# Editing a nanobody against a WXG100 protein

The target is a Mycobacteroides protein of the WXG100 family, a group of small helical proteins associated with type VII secretion. The site is a helical surface that mixes hydrophobic side chains with charged and polar ones.

Target sequence: MIGTMTEIQWDMEAMRQTASILEGRADALRTKGASESGIATLVVTDITALAGRWRGPMADEITKHAEKISQAGSVSAETLDKLVAVYRSTADECDATEQQNGGFFV

The binder is a 116-residue nanobody, which starts as: EVQLQASGGGLVQAGGSLRLSCAASRSISSLLRMGWYRQAPGKQRELVASIYLYGFTNYPDSVKGRFAISRDNAENTVYLQMNSLKPEDTAVYYCNTADFGGREFWGQGTQVTVSS

Backbone model:
């Protein structure tokens, strides 16, 4: 079977793209005078959009991230830094595991 | 600096279960990731399970559906529940962690032996 980009590969790409967006939001908190409550609204939207691209337990975990920030009504740059690291490292490890499983397509 | 203590290995018959524990010397809620690797004689070390801060988990196909990683922040401990064990699961199991600075730390191994 020869496939184009799979839903799993595209989802990892979406996760990395979301990490880059969140990195920019952390910079806005640090350098542009953005408020934690204003950024929290944007971040909830970003993460909710990511959750919509996933299925199963991973989508549930991504949804919990957005819910916690929404309930708190604010988010710090340090919390965003941690989310960026988690999202990037998770995507990288999933790609590596796919290669370990022999996931190259011809 | 993180010190890790792995335990719970042993001898078990095929089809059986074991639960491994990895206690960390530092709060696991401050760590990016905890994981389990295994190494059989003459083979390279391989990932068995990982769990990230905020709950993401990852497994290779060889153990998916049989093994489950979980964390207990109050005990600073990560567990690996291993079910439906097979002789090919025989290996030394190592726990490992990564901090947010990119440093990795490894525990001593614990032997798991699955007899037919």
């Amino acid at each position: 079977m020869i496939g184009t980009m799979t839903e799993i590969q595209w989802d990892m790409e979406a996760m990395r793209q979301t990490a880059s967006i969140l990195e920019g939001r952390a910079d806005a908190l640090r350098t542009k005078g953005a408020s934690e409550s204003g950024i929290a609204t944007l971040v909830v939207t970003d993460i909710t959009a990511l959750a919509g691209r996933w299925r199963g337990p991973m989508a549930d975990e991504i949804t919990k991230h957005a819910e916690k920030i929404s309930q708190a009504g604010s988010v710090s740059a340090e919390t965003l830094d941690k989310l960026v690291a988690v999202y990037r490292s998770t995507a990288d490890e999933c790609d590596a595991t796919e290669q370990q499983n022999g996931g190259f397509f011809v | 600096e993180v010190q890790l203590q792995a335990s719970g290995g042993g001898l078990v018959q095929a089809g059986g279960s074991l639960r491994l524990s990895c206690a960390a010397s530092r709060s696991i809620s401050s760590l990016l990731r905890m994981g389990w690797y295994r190494q059989a004689p003459g083979k390279q070390r391989e990932l068995v399970a990982s769990i990230y801060l905020y709950g993401f988990t990852n497994y290779p196909d060889s153990v998916k559906g049989r093994f489950a990683i979980s964390r207990d922040n109050a005990e600073n401990t990560v567990y690996l529940q291993m079910n439906s064990l097979k002789p090919e699961d025989t290996a030394v199991y190592y726990c490992n962690t990564a901090d947010f600075g990119g440093r990795e730390f490894w525990g001593q191994g614990t032997q798991v032996t699955v007899s037919s």

None of these binders has been made or tested, so every structure and outcome here is a prediction. Residues are numbered sequentially along each chain, not by an antibody scheme.

At the start, the binder's CDR2 loop lays Tyr54 and Phe56 against a patch around target His65 and Val86. Binder Arg33, Ser50, Tyr52 and Asn58 make polar contacts with target Glu93, while binder Leu32 and Phe100 meet the surface around target Ala85. Each design edits the best one so far, called the reference, and is compared with it.

## 1. S50Y/Y59F

Q: What is S50Y/Y59F likely to do to binding?

A: Likely diminish it greatly. In the reference's CDR2, Ser50 hydrogen-bonds to target Glu93 and Tyr59 grazes target Thr97. The edited binder has no reliable modelled position on the target. A tyrosine may be too large for the serine's place, though the effect of Y59F cannot be separated out. The starting design remains the reference.

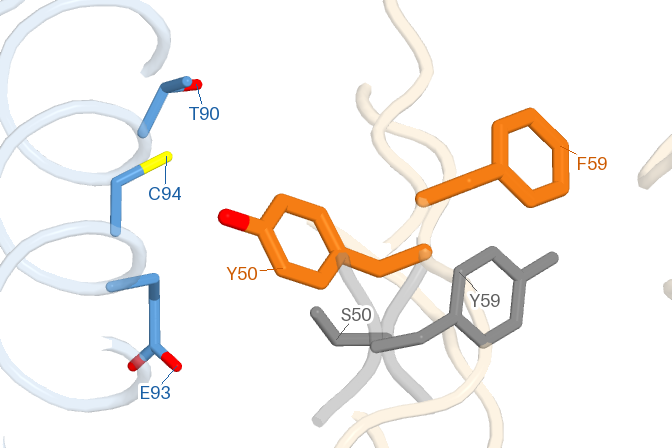
S50Y/Y59F near target Thr90, Glu93 and Cys94, with old side chains in gray, new ones in orange and target residues in blue. Only one of the repeated predictions is pictured each time, with dashes for its possible hydrogen bonds; the discussion ignores those that don't recur across predictions.

## 2. R33P/T57W

Q: What consequence does R33P/T57W have for binding?

A: Predicted binding becomes much weaker. Binder Arg33, in CDR1, forms a salt bridge with target Glu93, while Thr57, in CDR2, only brushes target Met58. After the edits, no convincing complex emerges. Proline removes the positive charge and constrains the backbone, and tryptophan adds considerable bulk. Either could be responsible, and both are dropped.

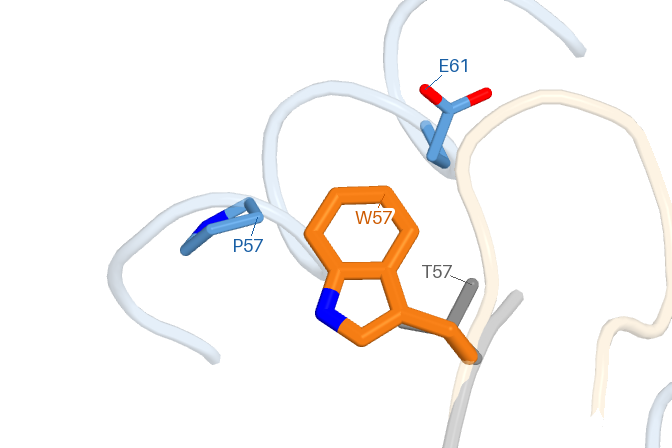
T57W overlaid on the reference pose, beside target Pro57 and Glu61.

## 3. Y52H/G55S

Q: Is Y52H/G55S better than the reference, worse, or the same?

A: Better, by prediction. Binder Tyr52 hydrogen-bonds to target Glu93 and the backbone of target Ser89. The smaller His52 gives up the Glu93 bond but hydrogen-bonds to Ser89 and still lies against target Ser89, Thr90 and Glu93. Further along CDR2, Ser55 rests on target Glu61, which glycine hardly reaches.

Elsewhere, binder Phe100 gains contact with target Val86, while binder Tyr54 and Phe56 lose target Lys82 and Met15, respectively. The improvement could come from histidine's fit, serine's added contact or both. This design becomes the reference.

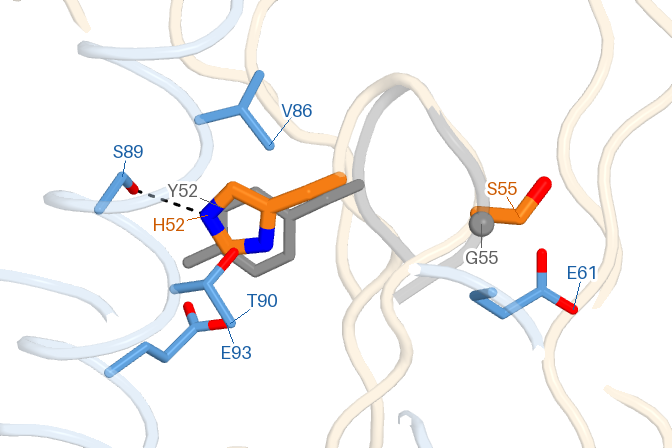
Y52H/G55S with target Glu61, Val86, Ser89, Thr90 and Glu93.

## 4. Y59P

Q: Does Y59P make this nanobody a weaker binder?

A: Yes, it is predicted to be far weaker. Binder position 59 only skims target Thr97 with either side chain. The losses appear nearby: framework Leu47 leaves target Glu93, and binder Asn58 loses its hydrogen bond to target Thr97. Proline may distort the backbone that positions these residues, so even a marginal contact position can matter. The reference stands.

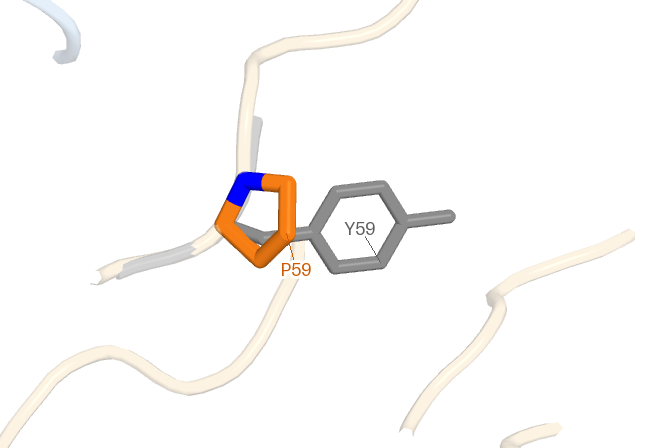
Y59P, with no target residue close enough to be drawn.

## 5. H52Y/N58F

Q: What is the likely effect of H52Y/N58F?

A: Likely a large loss in binding. In the reference, binder His52 hydrogen-bonds to target Ser89, and binder Asn58 touches target Cys94 and hydrogen-bonds to target Thr97. The new design cannot be placed with confidence and is discarded. Since the starting design accommodates Tyr52, suspicion falls on Phe58, which is bulky and lacks a polar group, but that edit is not tried alone.

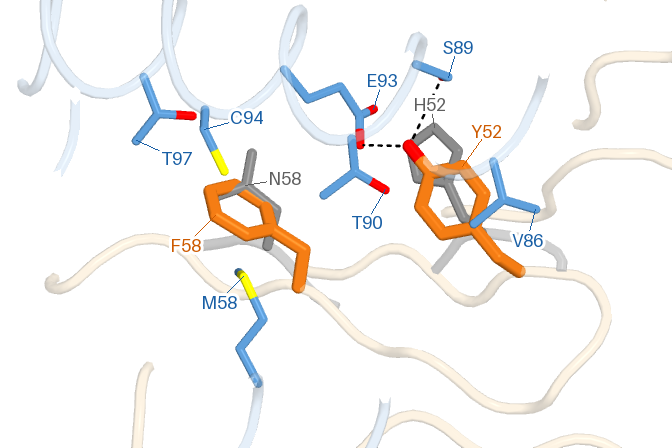
H52Y/N58F among target Ser89, Thr90, Glu93, Cys94 and Thr97.

## 6. F56I

Q: Suppose F56I were present. Would the nanobody become a poorer binder?

A: No, it is expected to be a better one. Binder Phe56 spreads over target Met58, Glu61, Ile62, Val86, Tyr87 and Thr90. Ile56 has a smaller footprint, on target Met58, His65 and Tyr87.

Its neighbours adjust: binder His52 reaches target Val86, and binder Leu53 and Tyr54 reach target Lys82. Binder Asn58 loses target Cys94, and binder Phe100 loses target Val86. A smaller hydrophobic side chain may let the whole loop settle more comfortably. F56I is carried forward.

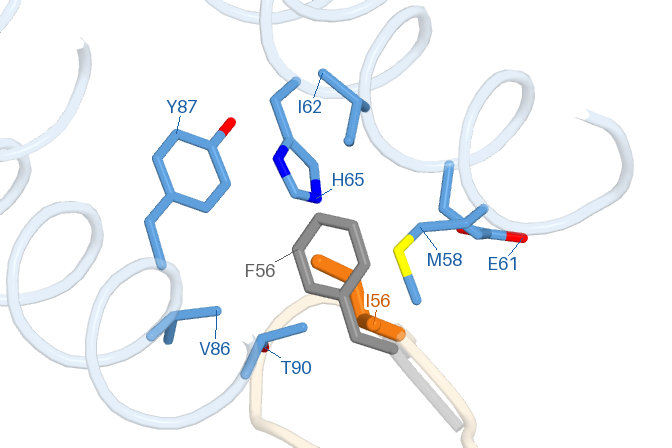
F56I with target Met58, Ile62, His65, Val86, Tyr87 and Thr90.

## 7. L53Y/Y59V

Q: What is L53Y/Y59V likely to do to binding?

A: Likely diminish it. In CDR2, Tyr53 keeps leucine's contact with target Lys82 and adds a hydrogen bond, while Val59 loses the faint contact with target Thr97. Binder Arg33 gains a hydrogen bond to target Ser89, and binder Pro60 meets target Thr97.

However, binder Asn58 and Asp61 lose their hydrogen bonds to target Thr97 and Asn101, respectively. Those losses seem to outweigh the gains, perhaps because Tyr59 supports that stretch of the binder. Neither edit is kept.

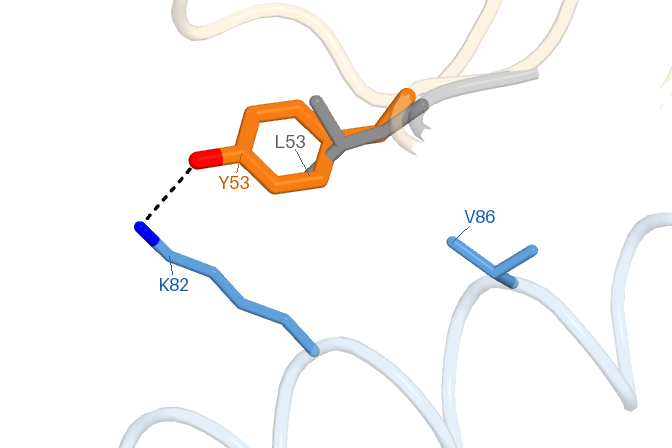
L53Y beside target Lys82 and Val86.

## 8. S50H/Y54L

Q: What consequence does S50H/Y54L have for binding?

A: Modelled binding becomes far weaker. The edits replace the binder serine that bonds to target Glu93 and the ring that covers target His65, Lys82, Leu83 and Val86. No dependable arrangement results. Histidine may crowd the serine's space, or leucine may cover too little of the patch. The reference is unchanged.

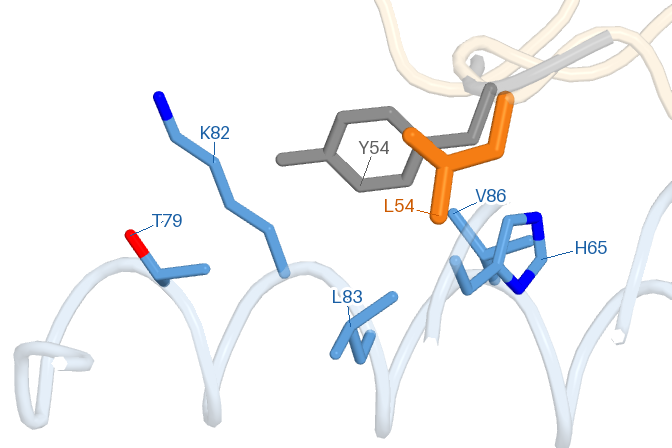
Y54L with target His65, Thr79, Lys82, Leu83 and Val86.

## 9. H52W

Q: Is H52W better than the reference, worse, or the same?

A: Much worse, by prediction. Binder His52 sits against target Val86 and Ser89 and hydrogen-bonds to the latter. With tryptophan there, the binder's placement becomes uncertain. Histidine and tyrosine both fit this position in earlier models, so the fused rings are probably too large to lie this close to the helix. His52 stays.

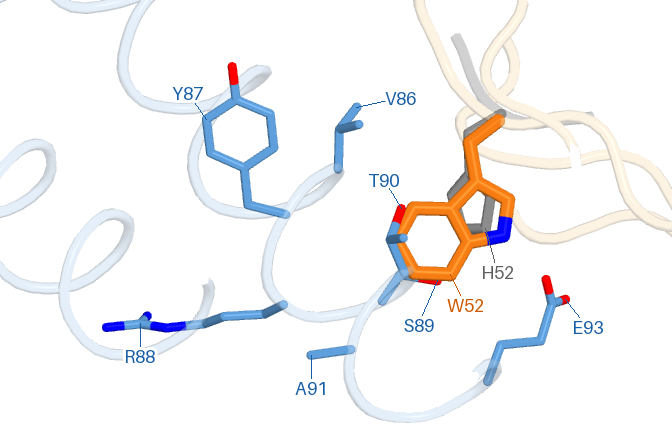
H52W overlaid on the reference pose, near target Val86, Ser89, Thr90 and Glu93.

## 10. N58H/F100D

Q: Does N58H/F100D make this nanobody a weaker binder?

A: Yes, its computed binding is far weaker. In the reference, binder Asn58 hydrogen-bonds to target Glu93 and Thr97, and Phe100, in CDR3, leans on target Lys82 and Ala85. The edited design yields no trustworthy complex and is set aside. Histidine may miss asparagine's bonding geometry, while aspartate gives up nonpolar contact that attraction to the lysine may not repay.

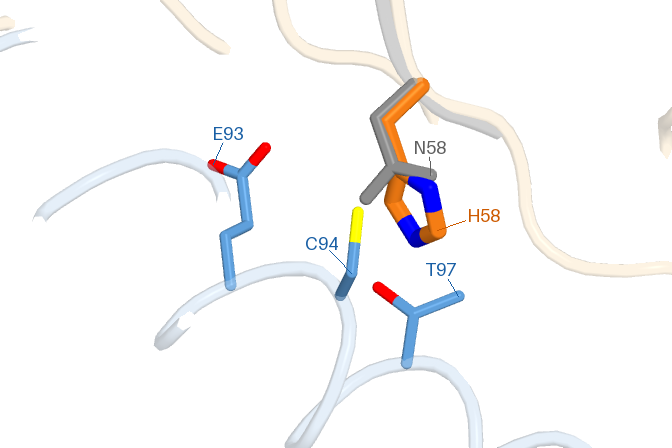
N58H overlaid on the reference pose, beside target Glu93, Cys94 and Thr97.

## 11. I56L/A98K

Q: What is the likely effect of I56L/A98K?

A: Likely a gain in binding. Binder Leu56 keeps isoleucine's contacts with target Met58, His65 and Tyr87 and adds target Val86 and Thr90. Binder His52 also reaches Thr90, while binder Asn58 settles against target Thr97 and loses its hydrogen bond to target Glu93.

Position 98, in CDR3, makes no lasting target contact as alanine or lysine. Leucine's different branching is therefore the more visible explanation, although an indirect contribution from Lys98 remains possible. Both edits enter the reference.

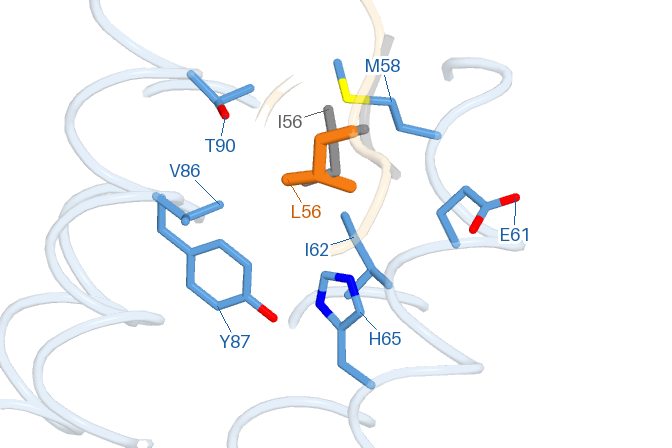
I56L with target Met58, His65, Val86, Tyr87 and Thr90.

## 12. F100I

Q: Suppose F100I were present. Would the nanobody become a poorer binder?

A: Yes, it is predicted to be a much poorer one. Binder Phe100 lies against target Lys82 and Ala85, whereas Ile100 holds no steady contact. A new contact between binder Leu53 and target Val86 does not compensate. Hydrophobicity alone seems insufficient without the ring's reach, and Phe100 stays.

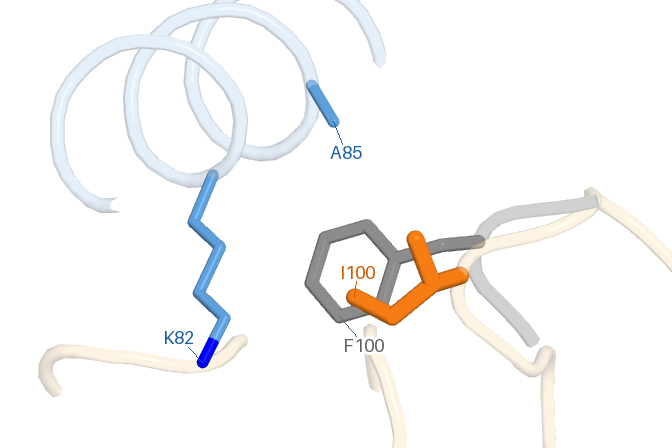
F100I beside target Lys82 and Ala85.

## 13. F100W

Q: What is F100W likely to do to binding?

A: Likely diminish it. Binder Trp100 retains the contacts with target Lys82 and Ala85 and extends to target Val86. The setback is smaller than with isoleucine, consistent with a preference for a ring, but the contacts do not explain why tryptophan trails phenylalanine. The edit is dropped.

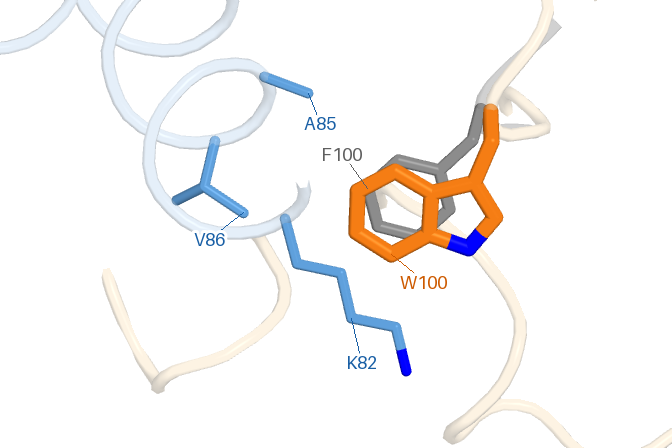
F100W beside target Lys82, Ala85 and Val86.

## 14. Y54W

Q: What consequence does Y54W have for binding?

A: Essentially none, as predicted binding is about the same. Like tyrosine, binder Trp54 covers target His65, Lys82, Leu83 and Val86, and its backbone hydrogen-bonds to His65. This suggests that a broad aromatic face matters more here than tyrosine's hydroxyl. The reference keeps Tyr54.

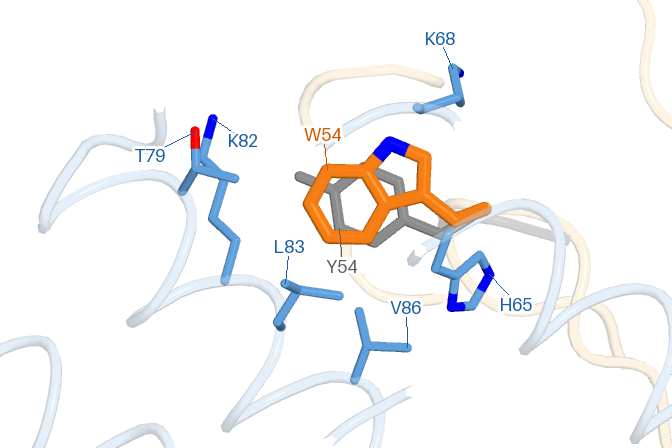
Y54W with target His65, Lys68, Thr79, Lys82, Leu83 and Val86.

## 15. L32F/S50D

Q: Is L32F/S50D better than the reference, worse, or the same?

A: Far worse, by prediction. Binder Leu32, in CDR1, nestles against target Ala85, Val86 and Ser89, and binder Ser50 bonds to target Glu93. The edited binder finds no well-defined position. Aspartate would bring a negative charge next to that glutamate, and phenylalanine may crowd the helix. Either could explain the loss, and neither is kept.

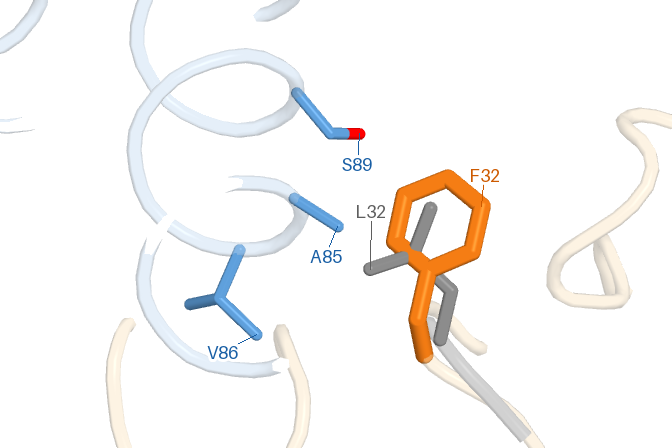
L32F overlaid on the reference pose, against target Ala85, Val86 and Ser89.

## 16. L32R

Q: Does L32R make this nanobody a weaker binder?

A: Yes, it is expected to be much weaker. Binder Leu32 fits against target Ala85, Val86 and Ser89, but with arginine no credible complex is modelled. These small, uncharged target residues probably suit a compact hydrophobic partner better than a long, charged one. Leu32 stays.

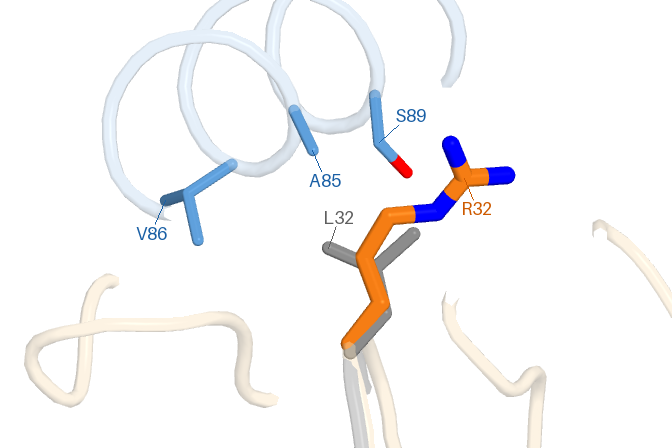
L32R overlaid on the reference pose, against target Ala85, Val86 and Ser89.

## 17. Y54T/L56F

Q: What is the likely effect of Y54T/L56F?

A: Likely a large loss in binding. Binder Thr54 merely brushes target Glu61 and Val86, losing tyrosine's broad contact and the backbone bond to target His65. Binder Phe56 keeps target Met58 and Thr90 but loses His65, Val86 and Tyr87.

Binder Leu47, His52 and Asn58 also lose packing against target Glu93, Thr90 and Thr97, respectively. Together the edits appear to loosen the interface well beyond their own patch, and they are discarded.

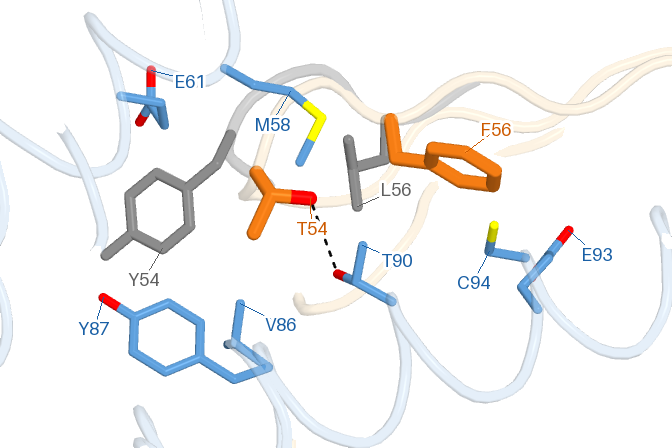
Y54T/L56F with the old binder overlaid on the new pose, near target Met58, Glu61, Val86, Tyr87 and Thr90.

## 18. Y54N/L56Y

Q: Suppose Y54N/L56Y were present. Would the nanobody become a poorer binder?

A: Yes, a far poorer one in the model. Binder Asn54 retains only target Val86, and binder Tyr56 lies on target Met58, Thr90 and Cys94, so neither holds target His65. The binder shifts, bringing its His52 against target Glu93 and its Phe100 against target Val86. A smaller residue at 54 with a larger one at 56 may unseat the loop. The reference stands.

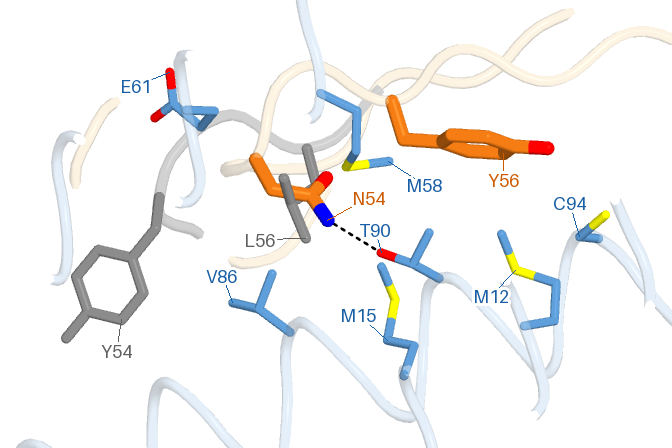
Y54N/L56Y with target Met58, Glu61, Val86, Thr90 and Cys94.

## 19. L32W/N58M

Q: What is L32W/N58M likely to do to binding?

A: Likely diminish it sharply. In the reference, binder Leu32 meets target Ala85, Val86 and Ser89, while binder Asn58 touches target Cys94 and hydrogen-bonds to target Thr97. The new design cannot be positioned reliably. Tryptophan may be too bulky, and methionine cannot reproduce asparagine's hydrogen bonding, but their shares of the loss are unknown. Neither is kept.

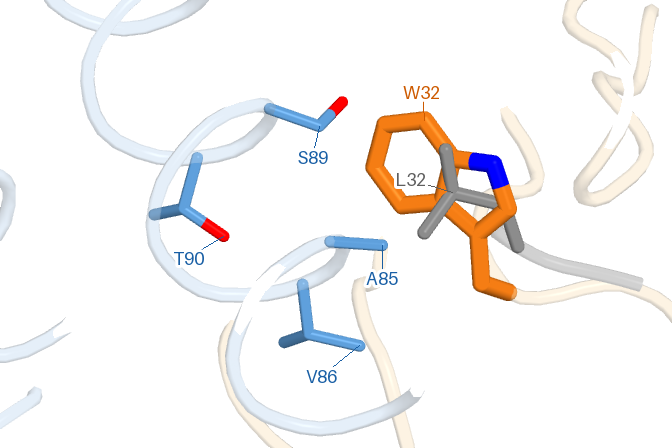
L32W overlaid on the reference pose, near target Ala85, Val86, Ser89 and Thr90.

## What this target wants from a binder

The best design overall is design 11, which carries Y52H/G55S/F56L/A98K relative to the start. Its predicted binding is far better than the starting nanobody's, and its interface is modelled with confidence.

Final sequence: EVQLQASGGGLVQAGGSLRLSCAASRSISSLLRMGWYRQAPGKQRELVASIHLYSLTNYPDSVKGRFAISRDNAENTVYLQMNSLKPEDTAVYYCNTKDFGGREFWGQGTQVTVSS

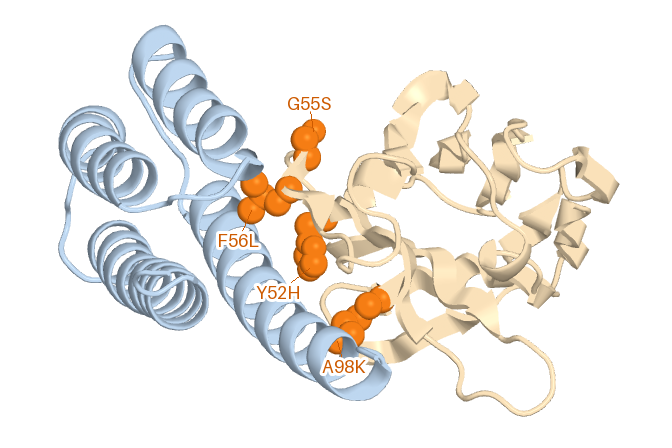
The final complex, with the target in pale blue, the binder in pale orange and the side chains changed by Y52H/G55S/F56L/A98K as orange spheres.

The predictions favor a CDR2 loop fitted to the patch formed by target Met58, His65, Leu83, Val86 and Tyr87. That means a large aromatic at binder position 54, either tyrosine or tryptophan, and a medium aliphatic at 56, with leucine in the best design. Around target Lys82 and Ala85, they favor binder Leu32 and Phe100 over every replacement tried.

Along the polar stretch, they favor keeping binder Arg33 and a small Ser50 facing target Glu93, binder Asn58 at target Thr97, and binder Asp61 at target Asn101. Binder His52 and Ser55, favored as a pair, meet target Ser89 and Glu61. The binder's framework also contributes Leu47 against target Glu93 and a hydrogen bond from Glu46 to target Gln100.

The predictions argue most directly against arginine at binder position 32, tryptophan at 52, proline at 59, and isoleucine or tryptophan at 100. Paired edits give more tentative warnings against bulky rings at 32, proline at 33, bulk or negative charge at 50, smaller side chains at 54, and replacing Asn58. Overall, they favor side chains sized to this helical surface over ones that simply touch more of it.